Engineer: The target is UPF0235 protein NITLEN_40402 from Nitrospiraceae: MTHPIVQDTKGGAIITIQVQPKASKSECVGLHGDALKVRVAAPPIDGRANDALLAFLAAQLKVPPSTLAIQAGAVGRHKRVLCTTLHAAEVLARLGLTAAKGPVV
The starting antibody Fv is: VH: EVQLVESGGSVVQPGRALRLSCAASGITLSDSMMYWVRQAPGKGLEWLGVIRSRGGKTYYADSVKGRFTISRDNSKNTLYLQMNSLRIEDTAVYYCAKRPDLFGDSEYGKEVWGQGTTVTVSS VL: QSVLTQPRSVSGSPGQSVTISCTGTSSDVGGFNFVSWYQQHPGKAPKFMIYDDSERLSGVPDRFSGSKSGNTASLIISGLQAEDEADYYCSSDEVNYGMVFGGGTQLTVL

Structure prediction before any mutation:
Amino acid sequence: MTHPIVQDTKGGAIITIQVQPKASKSECVGLHGDALKVRVAAPPIDGRANDALLAFLAAQLKVPPSTLAIQAGAVGRHKRVLCTTLHAAEVLARLGLTAAKGPVV
Amino acid sequence: EVQLVESGGSVVQPGRALRLSCAASGITLSDSMMYWVRQAPGKGLEWLGVIRSRGGKTYYADSVKGRFTISRDNSKNTLYLQMNSLRIEDTAVYYCAKRPDLFGDSEYGKEVWGQGTTVTVSS
Amino acid sequence: QSVLTQPRSVSGSPGQSVTISCTGTSSDVGGFNFVSWYQQHPGKAPKFMIYDDSERLSGVPDRFSGSKSGNTASLIISGLQAEDEADYYCSSDEVNYGMVFGGGTQLTVL
Repeated sequence: MTHPIVQDTKGGAIITIQVQPKASKSECVGLHGDALKVRVAAPPIDGRANDALLAFLAAQLKVPPSTLAIQAGAVGRHKRVLCTTLHAAEVLARLGLTAAKGPVV
Repeated sequence: EVQLVESGGSVVQPGRALRLSCAASGITLSDSMMYWVRQAPGKGLEWLGVIRSRGGKTYYADSVKGRFTISRDNSKNTLYLQMNSLRIEDTAVYYCAKRPDLFGDSEYGKEVWGQGTTVTVSS
Repeated sequence: QSVLTQPRSVSGSPGQSVTISCTGTSSDVGGFNFVSWYQQHPGKAPKFMIYDDSERLSGVPDRFSGSKSGNTASLIISGLQAEDEADYYCSSDEVNYGMVFGGGTQLTVL
């Protein structure tokens, strides 16, 4: 509970993301307020930015893409991404974040 | 100008099927996320489902899953709602809408709704 | 799917403020879901007004504001005008691009 970016739920861990589309490459930028800012190399049409976000996060977390879903914010700049197979502590560790501090991966 | 025009609404008996159309202009449906919403007389809005262009992926509300099918014909730039096993409670005005992926970005458009088409299910 | 409860009707006088509530649960509105607001005049399609709980769409007057506290989202209309008389719907995101509307609230301007 000391890190609002990633929180445990009954269905898995929820990651709060601020997405920036139309980037030249997908990358994790860092903490931005109460969210993890992620650039995606995709335009925001027909869900392509969301697809790119999930693919990027799956690679960063080393999980199958099918374990990630947009829980909320499908059409907004803020997203809630559900990871069904990891607890929040493991998500934070794999992203290079900790309860007190940590680099963003 | 982006426009959506629904058609195909009519009066039908319970148990029958009906297909609604949504003709699009000013956008390419193969690049758009589209959804259907209905509104029964004097009642609120009810989301029915969405179709994405990539892979034709669809998601439906529980109330219509298994009875309604959303599809698209890209050569006609037209969205469809196939409604099977119609019930009296399916009586409503049916809207199609283009759903923006990211609000506030005028380059990628905004939410657009059609005028609606009326379906009446009565015996 | 979520169930969103709105009052059936609210009323206010020109120049006053009204608040329209949208109550869900700790698993949706109070949890991780985002709330949007729509305005619908009689015989017209809905107009999208607010997303991400509080963000106004371009062209929406700043007298419309959205907020969320606990399991309740609120649409606040200040400086009420005659043209604000309409039905107002909240909606909540669902997983995999789904959405749910509240039952709607009829606003009367007296």
Where does it sit?

Analyst: Across the target's loops around P21, P44–G47 and G73–R77, the helix at R48–D51 and neighboring strands. All structures and binding effects here come from prediction, not laboratory testing. Numbering is sequential along each chain. Antibody residues are marked heavy or light; the rest are the target's.

Engineer: What does heavy R52E do in CDR-H2?

Analyst: The modelled interaction is essentially unchanged, so the starting design stays the baseline. Arginine forms a salt bridge with D51, while glutamate finds no lasting partner. That bridge seems dispensable in this setting.

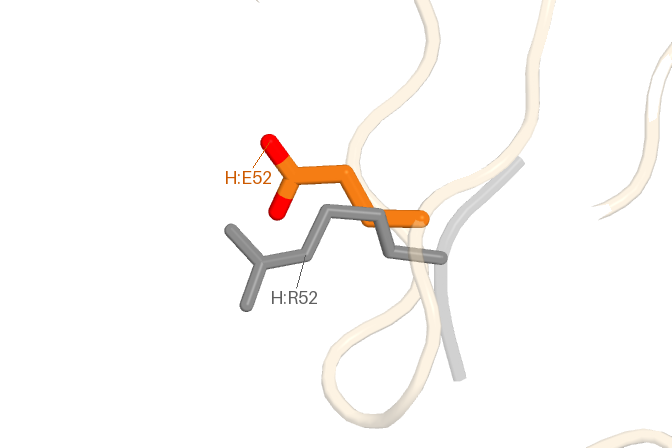
Heavy R52E, old side chain gray and new orange, with no target residue (blue elsewhere) close enough to draw. Only one of the repeated predictions is pictured each time, with dashes for its possible hydrogen bonds; the text counts only contacts that most of the models share.

Engineer: And light F34P, in CDR-L1?

Analyst: The modelled interaction gets much weaker, and the candidate has no reliable predicted placement. Phenylalanine lies against A72, G73, H78 and R80. Proline probably cannot cover that surface, and it also constrains the backbone.

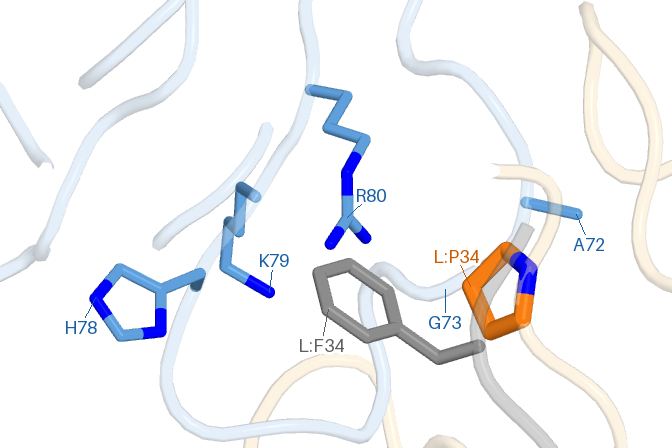
Light F34P with target A72, G73, H78, K79 and R80.

Engineer: What about heavy G104L, in CDR-H3?

Analyst: It strengthens the modelled interaction and becomes the baseline. Glycine has no steady contact, whereas leucine rests on P44, I45 and D46, plausibly burying exposed nonpolar surface. Heavy D31 and heavy M33 also gain backbone hydrogen bonds to D46, although heavy L102 and heavy F103 give up some earlier packing.

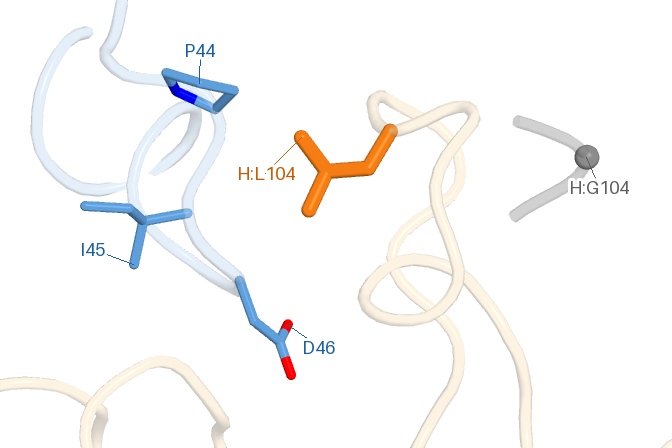
Heavy G104L with target P44, I45 and D46, the old binder overlaid on the new pose.

Engineer: How does heavy R52K fare?

Analyst: The modelled interaction gets weaker. Lysine keeps the D51 salt bridge and avoids arginine's closeness to positively charged R48, so its own contacts don't explain this. Elsewhere, heavy D101 loses packing on D46, and heavy L102 on V75.

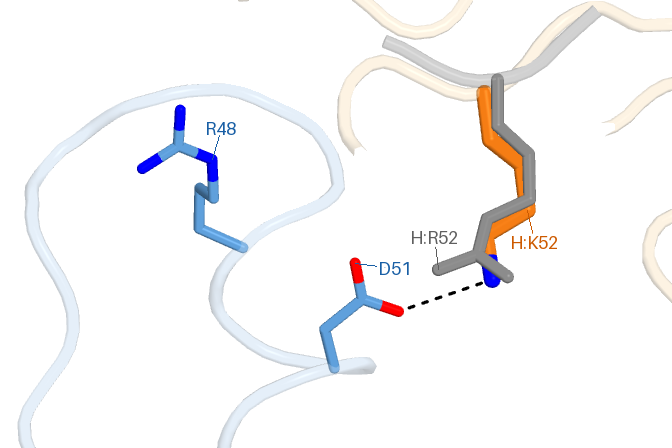
Heavy R52K with target R48 and D51.

Engineer: Light F32G, in CDR-L1?

Analyst: That greatly weakens the modelled interaction. The ring spans Q7, T9, I14 and R80, and the residue's backbone hydrogen-bonds to R80. Glycine only grazes A72 and R80, suggesting that this strand surface needs a large side chain to cover it.

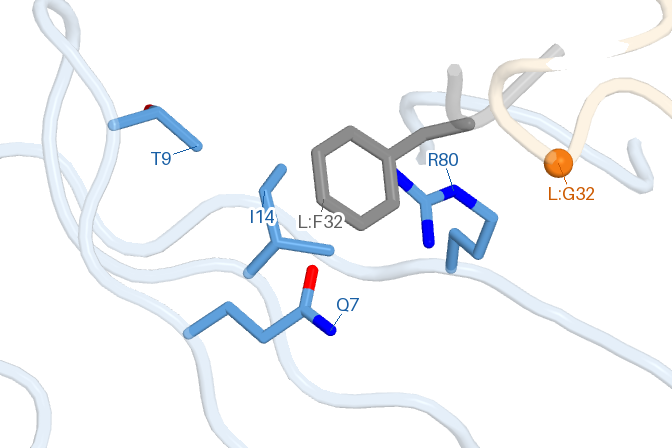
Light F32G with target Q7, T9, I14 and R80.

Engineer: What happens with heavy L104F + light F34P?

Analyst: The modelled interaction is far weaker, and the pose moves. Heavy F104 touches P21 and P44 but leaves I45 and D46. Light P34 keeps A72 and G73 but loses H78 and R80. Proline is already damaging alone, so this says little about phenylalanine at heavy 104.

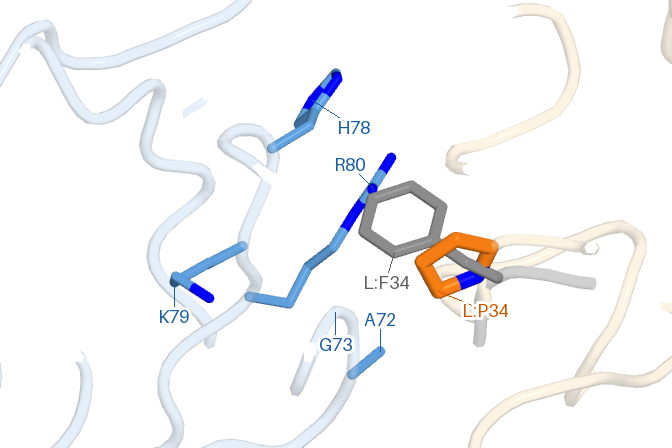
Light F34P with target A72, G73, H78, K79 and R80.

Engineer: And light N96R, in CDR-L3?

Analyst: Here the modelled interaction weakens sharply. Asparagine's backbone hydrogen-bonds to that of I70, whereas arginine merely brushes I70, Q71 and L82. The pose shifts, and heavy D31 and heavy M33 lose their bonds to D46. The longer side chain may not fit while the backbones stay paired.

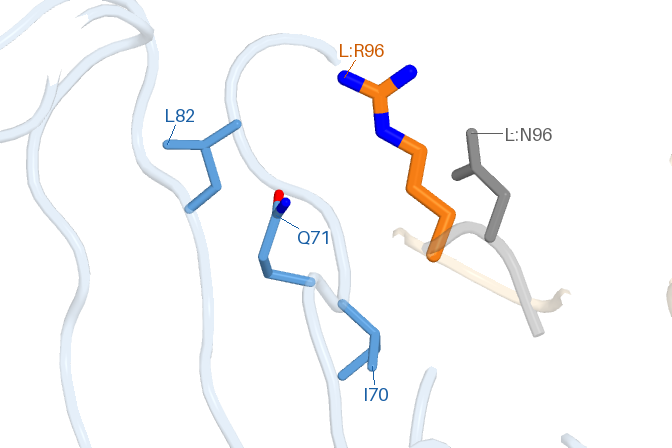
Light N96R with target I70, Q71 and L82, the old binder overlaid on the new pose.

Engineer: What about heavy L104G + heavy Y108F, both in CDR-H3?

Analyst: This candidate has a weaker modelled interaction. Glycine gives up the P44–D46 patch and just skims R77. Heavy F108 settles on P44 and I45, where tyrosine only brushed D46. The ring apparently cannot make up for the missing leucine, though the effects aren't separated.

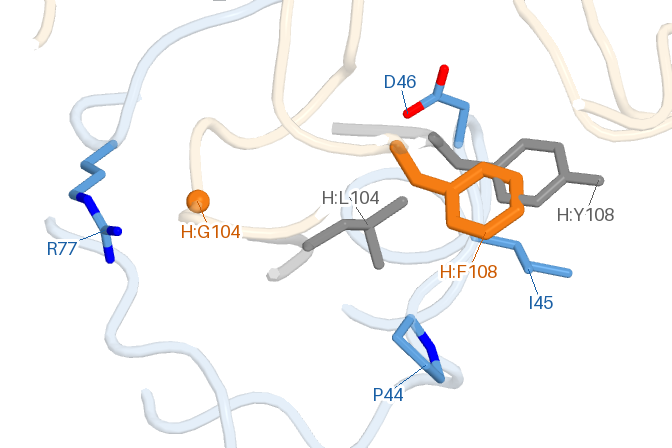
Heavy L104G + heavy Y108F with target P44, I45, D46 and R77, the old binder overlaid on the new pose.

Engineer: Heavy M33K + light V95Q, in CDR-H1 and CDR-L3?

Analyst: Together they weaken the modelled interaction. Heavy K33 retains the backbone bond to D46, and light Q95 still lies against Q71, so neither local contact explains it. Heavy S53 loses its hydrogen bonds to R48, but that cannot be assigned to either mutation.

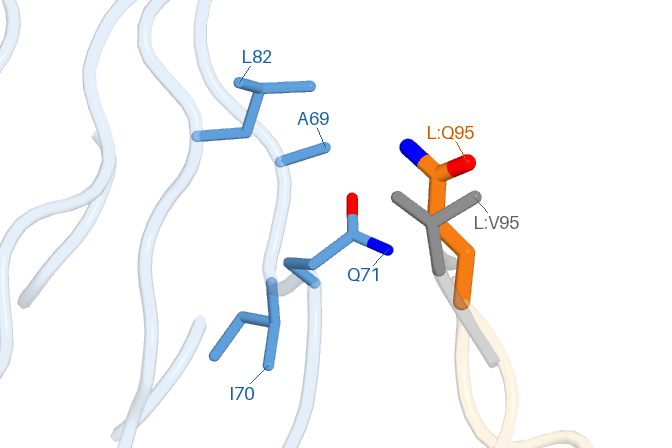
Light V95Q with target A69, I70, Q71 and L82.

Engineer: And heavy L104G + light D93G?

Analyst: The modelled interaction becomes much weaker, with an altered pose. Neither glycine holds a steady contact. Beyond the leucine's packing, the candidate loses CDR-L3 aspartate's contact with A72 and its hydrogen bond to the G73 backbone. Removing anchors from two separate loops probably lets the antibody slide.

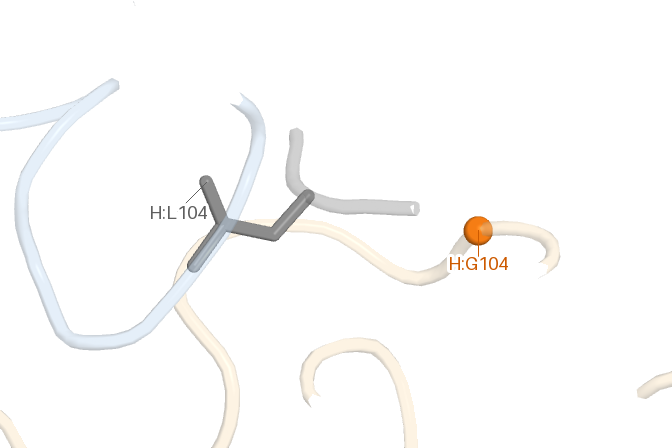
Heavy L104G, the old binder overlaid on the new pose, with no target residue close enough to draw.

Engineer: What does heavy D101S do in CDR-H3?

Analyst: It makes the modelled interaction weaker. Aspartate sits near negatively charged D46, but it also packs against that residue and hydrogen-bonds to the G47 backbone. The shorter serine hardly reaches D46 or V75. The bond and fit seem to outweigh the charge repulsion.

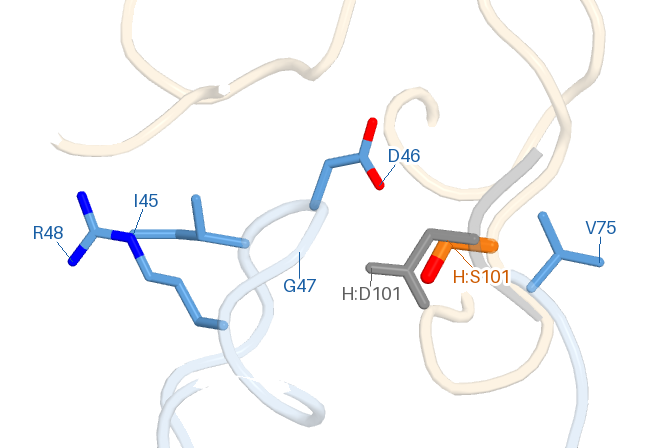
Heavy D101S with target I45, D46, G47, R48 and V75.

Engineer: Heavy F103I + heavy K110G, also in CDR-H3?

Analyst: The modelled interaction weakens. Phenylalanine nestles among V19, P21, A49, G76, R77 and K79, while isoleucine contacts only V75, through packing and a backbone hydrogen bond. Heavy 110 has no steady contact either way. Losing the ring is the likelier cause, but glycine could also loosen the loop.

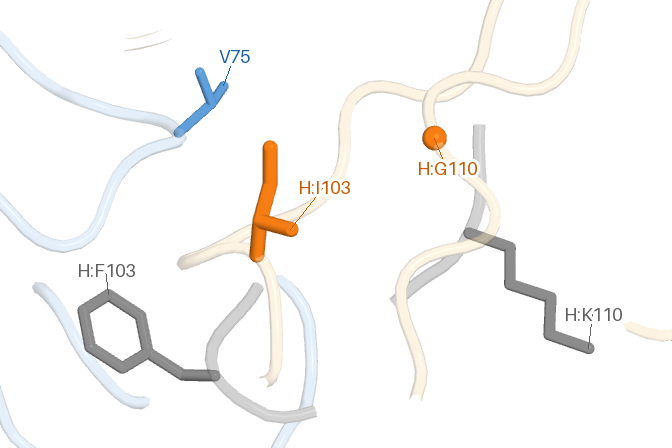
Heavy F103I + heavy K110G with target V75, the old binder overlaid on the new pose.

Engineer: How about heavy M33E + light F34Y?

Analyst: The modelled interaction gets stronger, making this the baseline. Heavy E33 keeps the backbone bond to D46 and adds packing on D46 and G47. Light Y34 preserves the ring's contacts, reaches K79 and hydrogen-bonds to R80. Heavy R52 also gains a bond to the G47 backbone. Either mutation, or both, could be responsible.

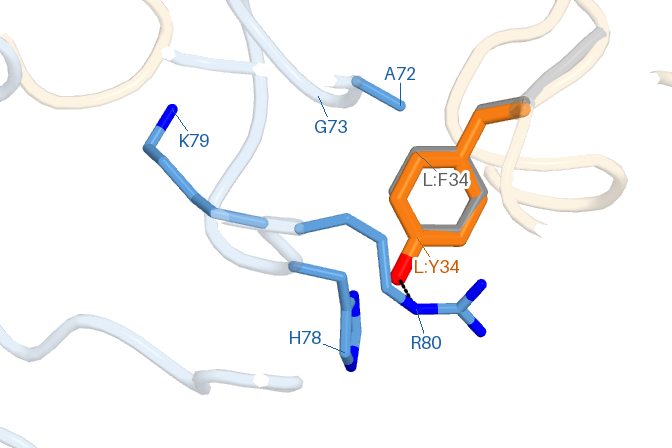
Light F34Y with target A72, G73, H78, K79 and R80.

Engineer: And heavy Y108E + light Y34F?

Analyst: A weaker modelled interaction results. Light F34 packs as tyrosine does but lacks the R80 hydrogen bond. Heavy E108 loses tyrosine's faint touch on D46, and nearby heavy D105 loses its salt bridge with K22. The extra negative charge may disturb CDR-H3, so the missing hydroxyl need not be the cause.

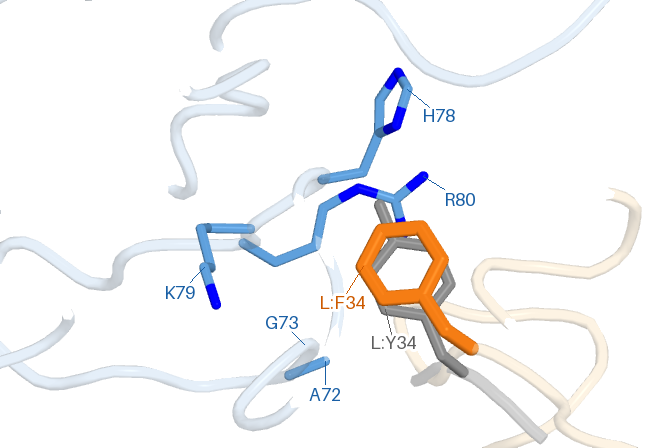
Light Y34F with target A72, G73, H78, K79 and R80.

Engineer: What about heavy R54K + light D52N, in CDR-H2 and CDR-L2?

Analyst: The pair strengthens the modelled interaction and becomes the baseline. Heavy K54 lies against R48 and D51, as arginine does. Light D52 hydrogen-bonds to H78, and the neutral asparagine bonds specifically to its backbone. These small differences don't clearly explain the gain. Light Y34 even loses its R80 hydrogen bond, so that bond appears optional.

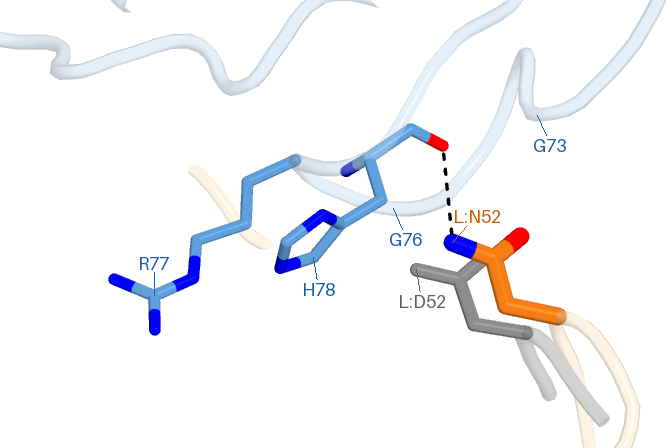
Light D52N with target G73, G76, R77 and H78.

Engineer: Which design is best overall?

Analyst: That last candidate, carrying heavy M33E + heavy R54K + heavy G104L + light F34Y + light D52N. Its modelled interaction is far stronger than the starting design's, and its interface is confidently predicted.
Its sequence is: VH: EVQLVESGGSVVQPGRALRLSCAASGITLSDSEMYWVRQAPGKGLEWLGVIRSKGGKTYYADSVKGRFTISRDNSKNTLYLQMNSLRIEDTAVYYCAKRPDLFLDSEYGKEVWGQGTTVTVSS VL: QSVLTQPRSVSGSPGQSVTISCTGTSSDVGGFNYVSWYQQHPGKAPKFMIYNDSERLSGVPDRFSGSKSGNTASLIISGLQAEDEADYYCSSDEVNYGMVFGGGTQLTVL

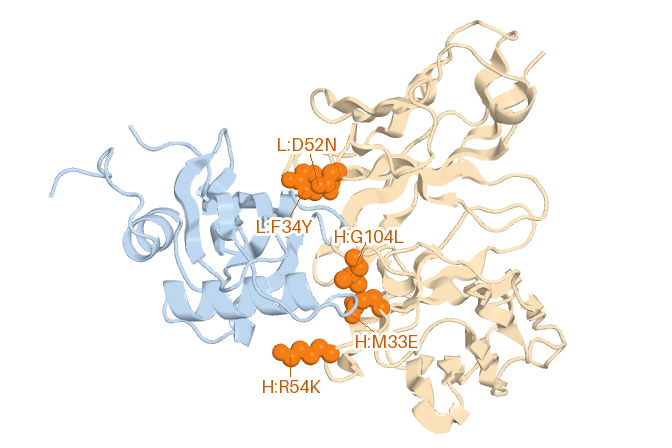
The final complex, target pale blue and binder pale orange, with side chains changed from the start as orange spheres.

Engineer: So what does this target want from a binder?

Analyst: The predictions favor broad side-chain packing held in place by hydrogen bonds to the target's backbone. That means aromatic rings at light 32, over Q7, T9, I14 and R80, and at light 34, over A72, G73, H78 and R80. CDR-H3 does best with leucine at heavy 104 against P44–D46 and, less certainly, phenylalanine at heavy 103 beside V19, P21 and A49.

For polar anchors, they favor heavy D101 at G47, light N96 at I70 and probably light D93 at G73. Heavy E33 with light Y34, and heavy K54 with light N52, are supported only as pairs.

They disfavor glycine at light 32 or heavy 104, proline at light 34, arginine at light 96 and serine at heavy 101. Charge alone is a poor guide: lysine at heavy 52 keeps its salt bridge yet weakens predicted binding, while aspartate at heavy 101 is preferred to serine even beside D46.